A tryptophan on one strand of the target, the RelE/StbE family addiction module toxin from Parabacteroides, marks a site that also takes in nearby helices and the start of the chain. The binder is a helical minibinder of 76 residues. All structures and binding effects here are computed; none is measured.

Target: MEKPLIIKWKRTARKKARVTYAWYKKEMGVRAADKFINDILEATDLLALNPNMGQPIELKTETCKRNYRSFVEHKNHKIIYYVEKETIHIADIWSNSQDPKEFSKRLK

Starting binder: MEFERALLRRRLAVLGRAERERRRGENLSPEERRQIEAIRIAWVTEMPQIAESLPPDERREFLALVIEGLRRIAAQ

Each round mutates the incumbent, the best binder so far, and is judged against it.

Problem: On the binder's first helix, Leu7 rests against target Leu41, while Val14 has no lasting contact. What does Leu7→Phe + Val14→Arg do?

Solution: The pair is predicted to improve binding greatly and becomes the incumbent. Phe7 reaches target Trp9, Ile37 and Leu41, and Arg14 takes over binder Arg10's salt bridge to target Asp45. Fuller hydrophobic packing and the new charge pair may both contribute.

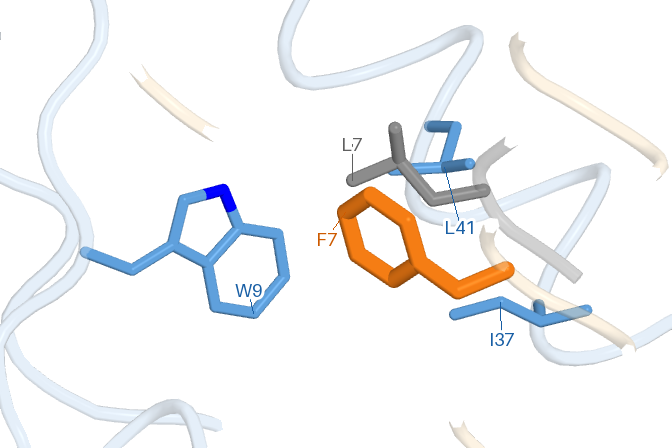
Leu7→Phe beside target Trp9, Ile37 and Leu41, with the old side chain gray, the new one orange and target residues blue. The close-ups each come from a single predicted structure, whose polar contacts are dashed; the discussion ignores those that don't recur across predictions.

Problem: Binder Glu2 touches target Tyr21 and pairs with Lys25, while binder Arg14 pairs with target Asp45. How does Glu2→Met + Arg14→Tyr fare?

Solution: It is far inferior by the score. No reliable pose emerges, so the new contacts are unknown, but removing two salt bridges is a plausible cause.

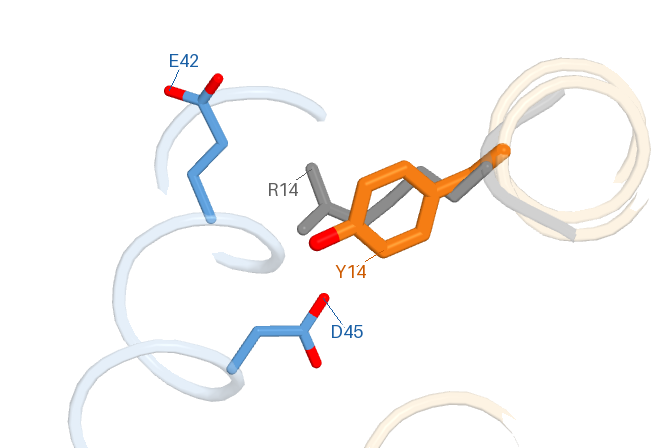
Arg14→Tyr, laid onto the earlier pose, near target Glu42 and Asp45.

Problem: Glu37, on the binder's second helix, touches target Pro4; Ile67, on the third, has no stable target contact. What follows from Glu37→Leu + Ile67→Ala?

Solution: The change is computed to be favorable, and both mutations are kept. Leu37 still meets Pro4, and Ala67 gains no partner. Leucine may suit the nonpolar proline ring better, though neither mutation is tested alone.

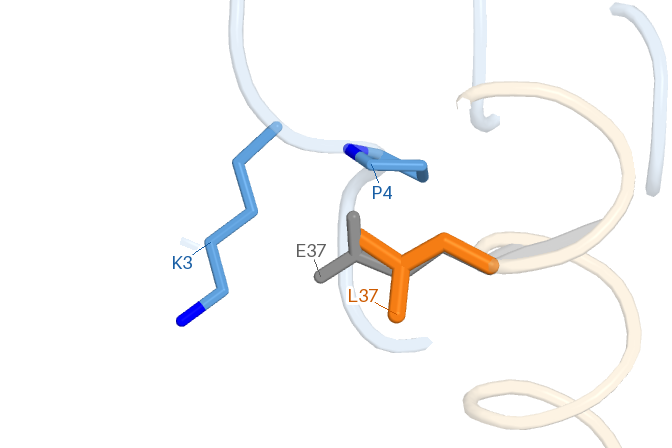
Glu37→Leu beside target Lys3 and Pro4.

Problem: Arg10, on the first helix, lies against target Asn38 and Leu41. What happens with Arg10→Ala?

Solution: Superior by the score, this variant becomes the incumbent. Ala10 touches only Asn38, while binder Glu2, Arg14 and Gln35 pick up target Tyr21, Glu42 and Leu49, respectively. Trimming a long side chain that had lost its salt bridge may let the helices settle.

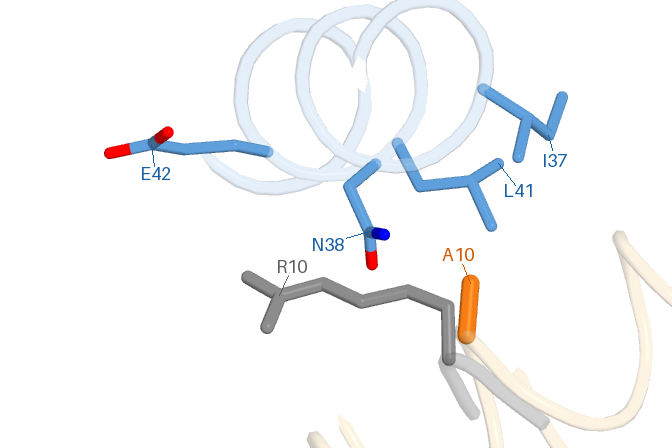
Arg10→Ala among target Ile37, Asn38, Leu41 and Glu42.

Problem: Neighboring Arg11 leans on target Leu41 and forms a salt bridge with Asp45. How does Arg11→Lys compare?

Solution: It is predicted to impair binding. Lys11 keeps both interactions, but binder Glu46 now sits near target Asp45, so repulsion between the acids may be the cost.

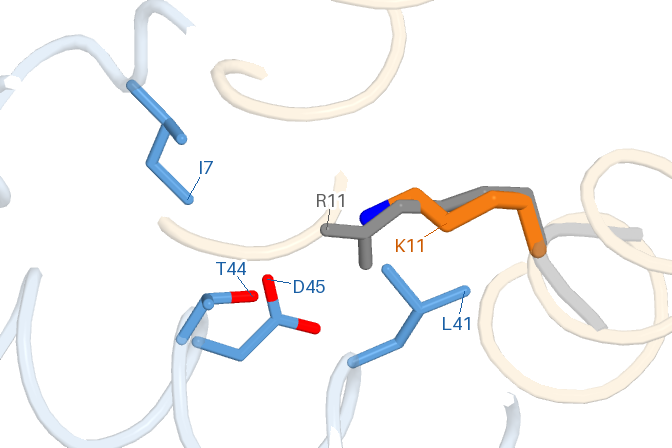
Arg11→Lys near target Leu41, Thr44 and Asp45.

Problem: On the first helix, Ala6 touches target Tyr21 and Arg9 pairs with target Asp34. What does Ala6→Val + Arg9→Val bring?

Solution: The result is inferior by the score. Val6 adds target Ile37, but binder Phe7 loses it, Val9 has no steady partner, and binder Ala10 leaves target Asn38. The lost salt bridge or crowding by Val6 could be responsible.

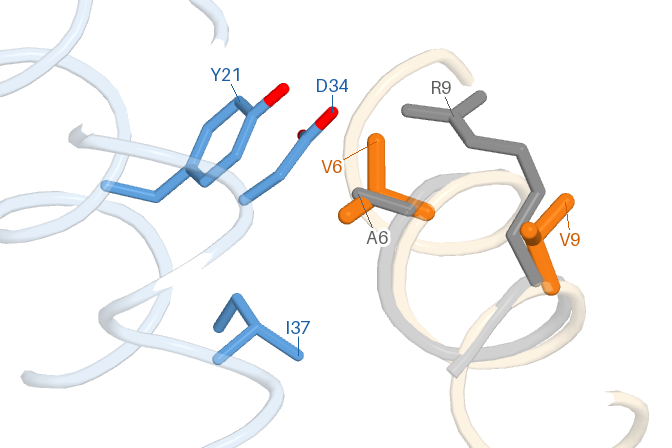
Ala6→Val + Arg9→Val with target Tyr21, Asp34 and Ile37.

Problem: Gln49, on the second helix, hydrogen-bonds to the backbone of target Trp9. What is the effect of Gln49→Trp?

Solution: It is computed to be highly unfavorable. The new ring lies against target Trp9 and Arg14, but this packing apparently cannot replace the backbone hydrogen bond.

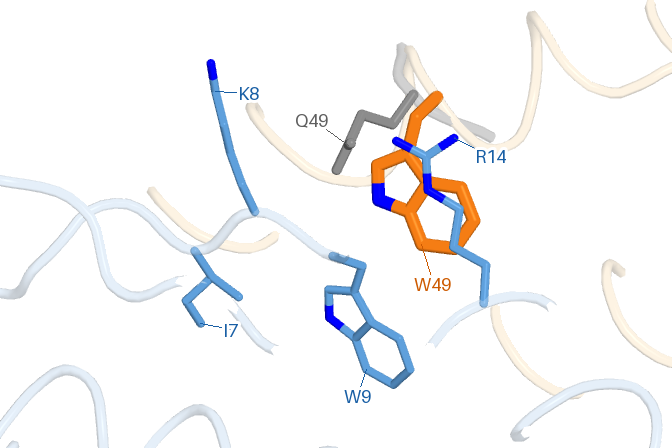
Gln49→Trp beside target Ile7, Lys8, Trp9 and Arg14.

Problem: On the second helix, Ala38 meets target Pro4 and Leu49, and Ile41 meets target Pro4 and Ile6. How does Ala38→Ile + Ile41→Leu fare?

Solution: The pair is predicted to impair binding. Ile38 adds target Asp45 and Ala48, but binder Leu41 loses Ile6, and binder Arg34 loses its packing with target Met1 and its hydrogen bond to Leu49. The reshaped surface may hold the helix away.

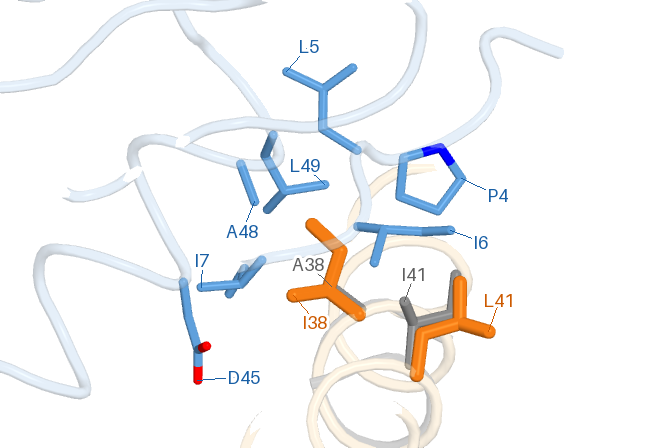
Ala38→Ile + Ile41→Leu near target Pro4, Ile6, Asp45, Ala48 and Leu49.

Problem: With binder Ala38 again beside target Pro4 and Leu49, what does Ala38→Arg do?

Solution: By the score it is far inferior. Arg38 keeps Pro4 and gains a salt bridge to target Asp45 but loses Leu49, and binder Ala10 leaves target Asn38. This spot probably has room only for a small residue.

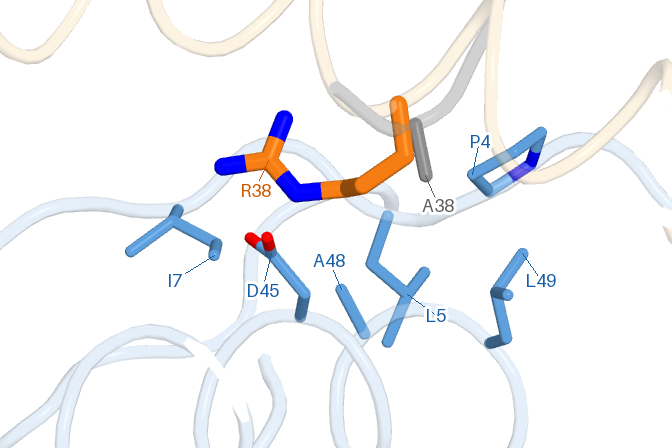
Ala38→Arg near target Pro4, Asp45 and Leu49.

Problem: Gln35, on the second helix, touches target Leu49. What comes of Gln35→Tyr?

Solution: Predicted binding is essentially unchanged, and the incumbent stays. Tyr35 touches the same leucine, so the ring seems to add little.

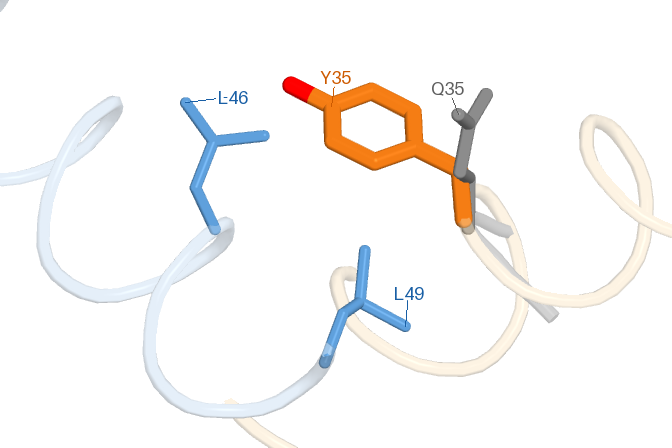
Gln35→Tyr beside target Leu46 and Leu49.

Problem: Glu4, on the first helix, pairs with target Arg18; Glu31, on the second, touches target Met1. What about Glu4→Asp + Glu31→Leu?

Solution: This is computed to be strongly unfavorable. Both contacts vanish, the pose shifts, and binder Glu2 lets go of target Tyr21 and Lys25. Aspartate may be too short to reach Arg18, though Leu31 could share the blame.

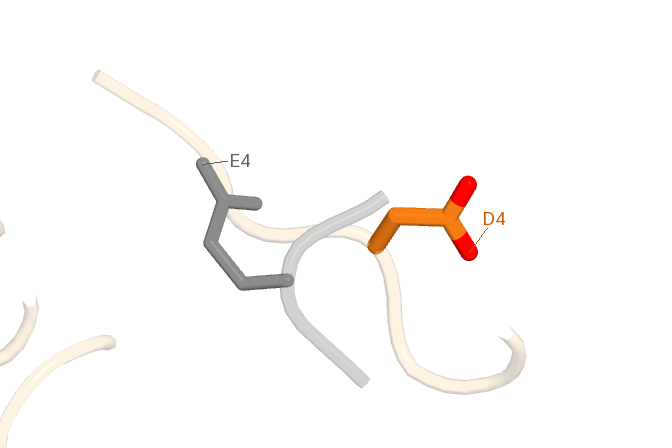
Glu4→Asp, with the old binder laid onto the new pose and no target residue close enough to draw.

Problem: Arg34, on the second helix, contacts target Met1 and Leu49 and hydrogen-bonds to the target backbone at Glu2 and Leu49. How does Arg34→His compare?

Solution: Histidine is inferior by the score. It adds packing with target Glu2 and Pro4 but loses the bond to Leu49, perhaps because it cannot span both backbone sites.

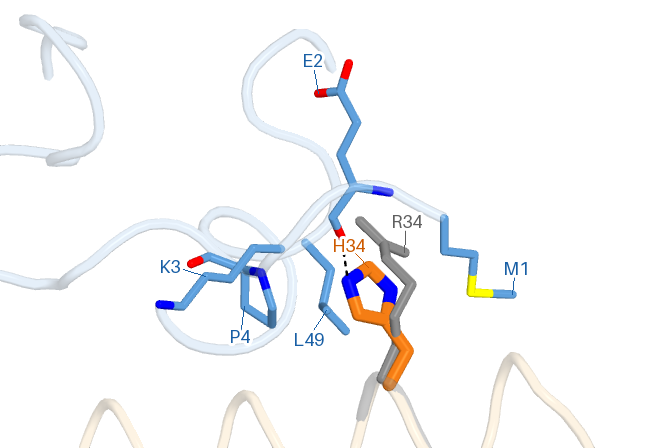
Arg34→His among target Met1, Glu2, Pro4 and Leu49.

Problem: Binder Arg14 touches target Glu42 and pairs with Asp45, while binder Gln49 bonds to target Trp9's backbone. What does Arg14→Asp + Gln49→Asn do?

Solution: Together they are predicted to impair binding. Asp14 faces the like-charged Asp45, and Asn49 only grazes target Trp9 and Arg14. Binder Ala10 and Glu46 also lose packing. Repulsion and shorter reach are both likely costs.

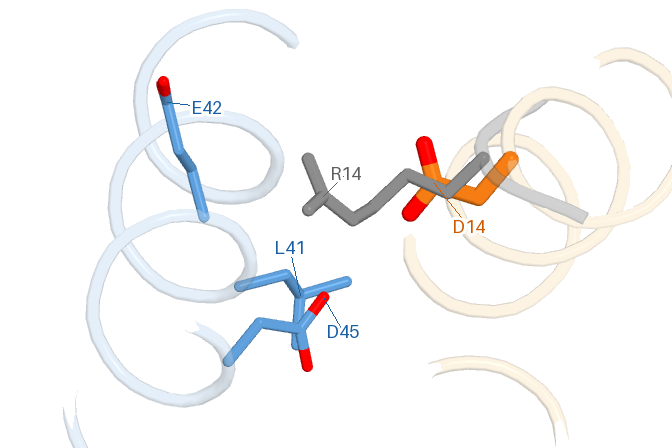
Arg14→Asp near target Leu41, Glu42 and Asp45.

Problem: On the second helix, Glu32 has no regular target partner and Gln35 touches target Leu49. What follows from Glu32→Arg + Gln35→Tyr?

Solution: The variant is about level by the score and is not kept. Arg32 finds no partner either and Tyr35 retains Leu49, suggesting tolerant positions.

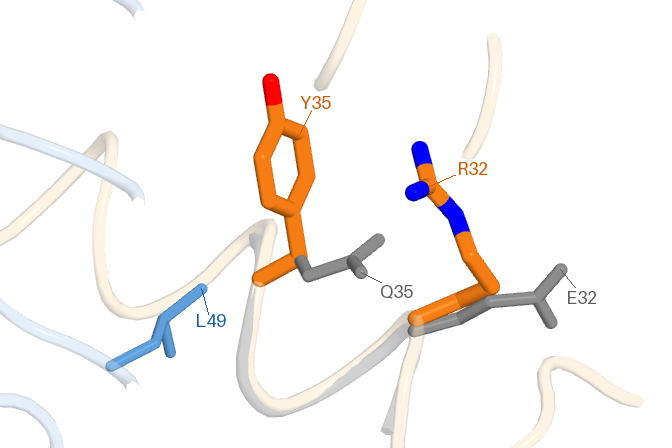
Glu32→Arg + Gln35→Tyr with target Leu49.

Problem: Binder Gln35 contacts target Leu49, and binder Ile41 spans target Pro4 and Ile6. How does Gln35→Val + Ile41→Val fare?

Solution: It is computed to be unfavorable. Val35 keeps Leu49, but Val41 loses Pro4. The shorter side chain at 41 is the likelier cause, though it is not isolated.

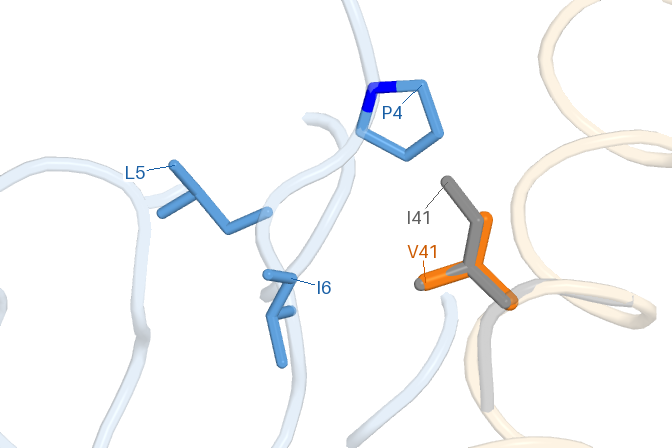
Ile41→Val beside target Pro4, Leu5 and Ile6.

Problem: Binder Arg11 engages target Leu41 and Asp45, and binder Glu31 touches target Met1. What happens with Arg11→Trp + Glu31→Phe?

Solution: The mutations are predicted to impair binding severely. Trp11 keeps Leu41 without the salt bridge, Phe31 moves to target Leu49, and binder Glu46 loses its hydrogen bond to target Trp9. Aromatic bulk seems a poor exchange for these polar links.

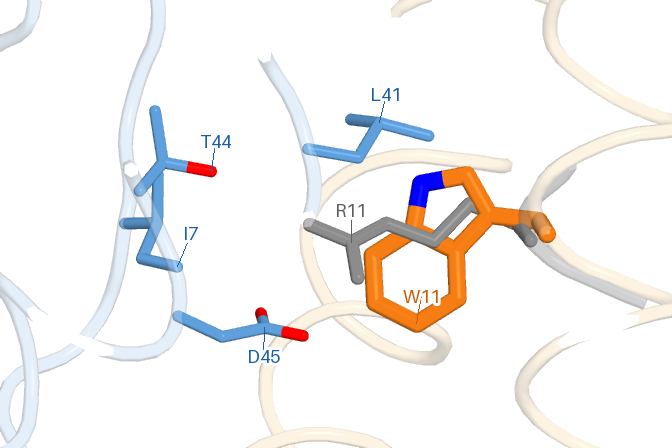
Arg11→Trp near target Leu41, Thr44 and Asp45.

Problem: Binder Arg34 bonds to the target backbone at Glu2 and Leu49, and binder Ile41 covers target Pro4 and Ile6. What does Arg34→Lys + Ile41→Gln bring?

Solution: The score rates it inferior. Lys34 merely brushes target Glu2, Pro4 and Leu49, while Gln41 trades nonpolar packing for a hydrogen bond to Pro4's backbone. Either loss could explain the result.

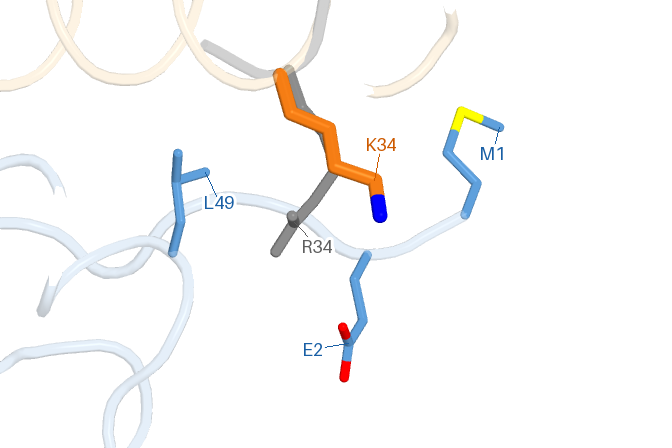
Arg34→Lys with target Met1, Glu2 and Leu49.

The best design overall carries Leu7→Phe + Arg10→Ala + Val14→Arg + Glu37→Leu + Ile67→Ala. It has a confidently modelled interface and is far superior to the start by the score.

Final binder: MEFERAFLRARLARLGRAERERRRGENLSPEERRQILAIRIAWVTEMPQIAESLPPDERREFLALVAEGLRRIAAQ

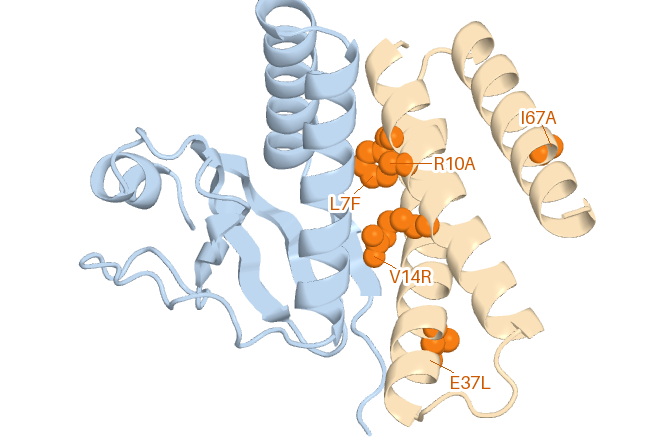
The final complex, with the target pale blue, the binder pale orange and side chains that differ from the start as orange spheres.

On the binder's first helix, the predictions favor aromatic packing flanked by matched charges. Phe3 covers target Ala17, Arg18, Tyr21 and Ile37, and Phe7 covers target Trp9, Ile37 and Leu41. Binder Glu2 and Glu4 pair with target Lys25 and Arg18, binder Arg9 with target Asp34, and binder Arg11 and Arg14 with target Asp45. Position 10 does better with alanine than arginine.

On the second helix, they favor nonpolar Leu37, small Ala38 and branched Ile41 around target Pro4, with binder Arg34 and Gln49 reaching the target backbone. Positions 32 and 35 appear more forgiving. Several of these preferences rest on paired mutations, but the predictions argue against bulk at 38, an acid facing target Asp45, and giving up salt bridges or backbone hydrogen bonds for extra packing. Even keeping the charge may not suffice, as lysine at 11 shows.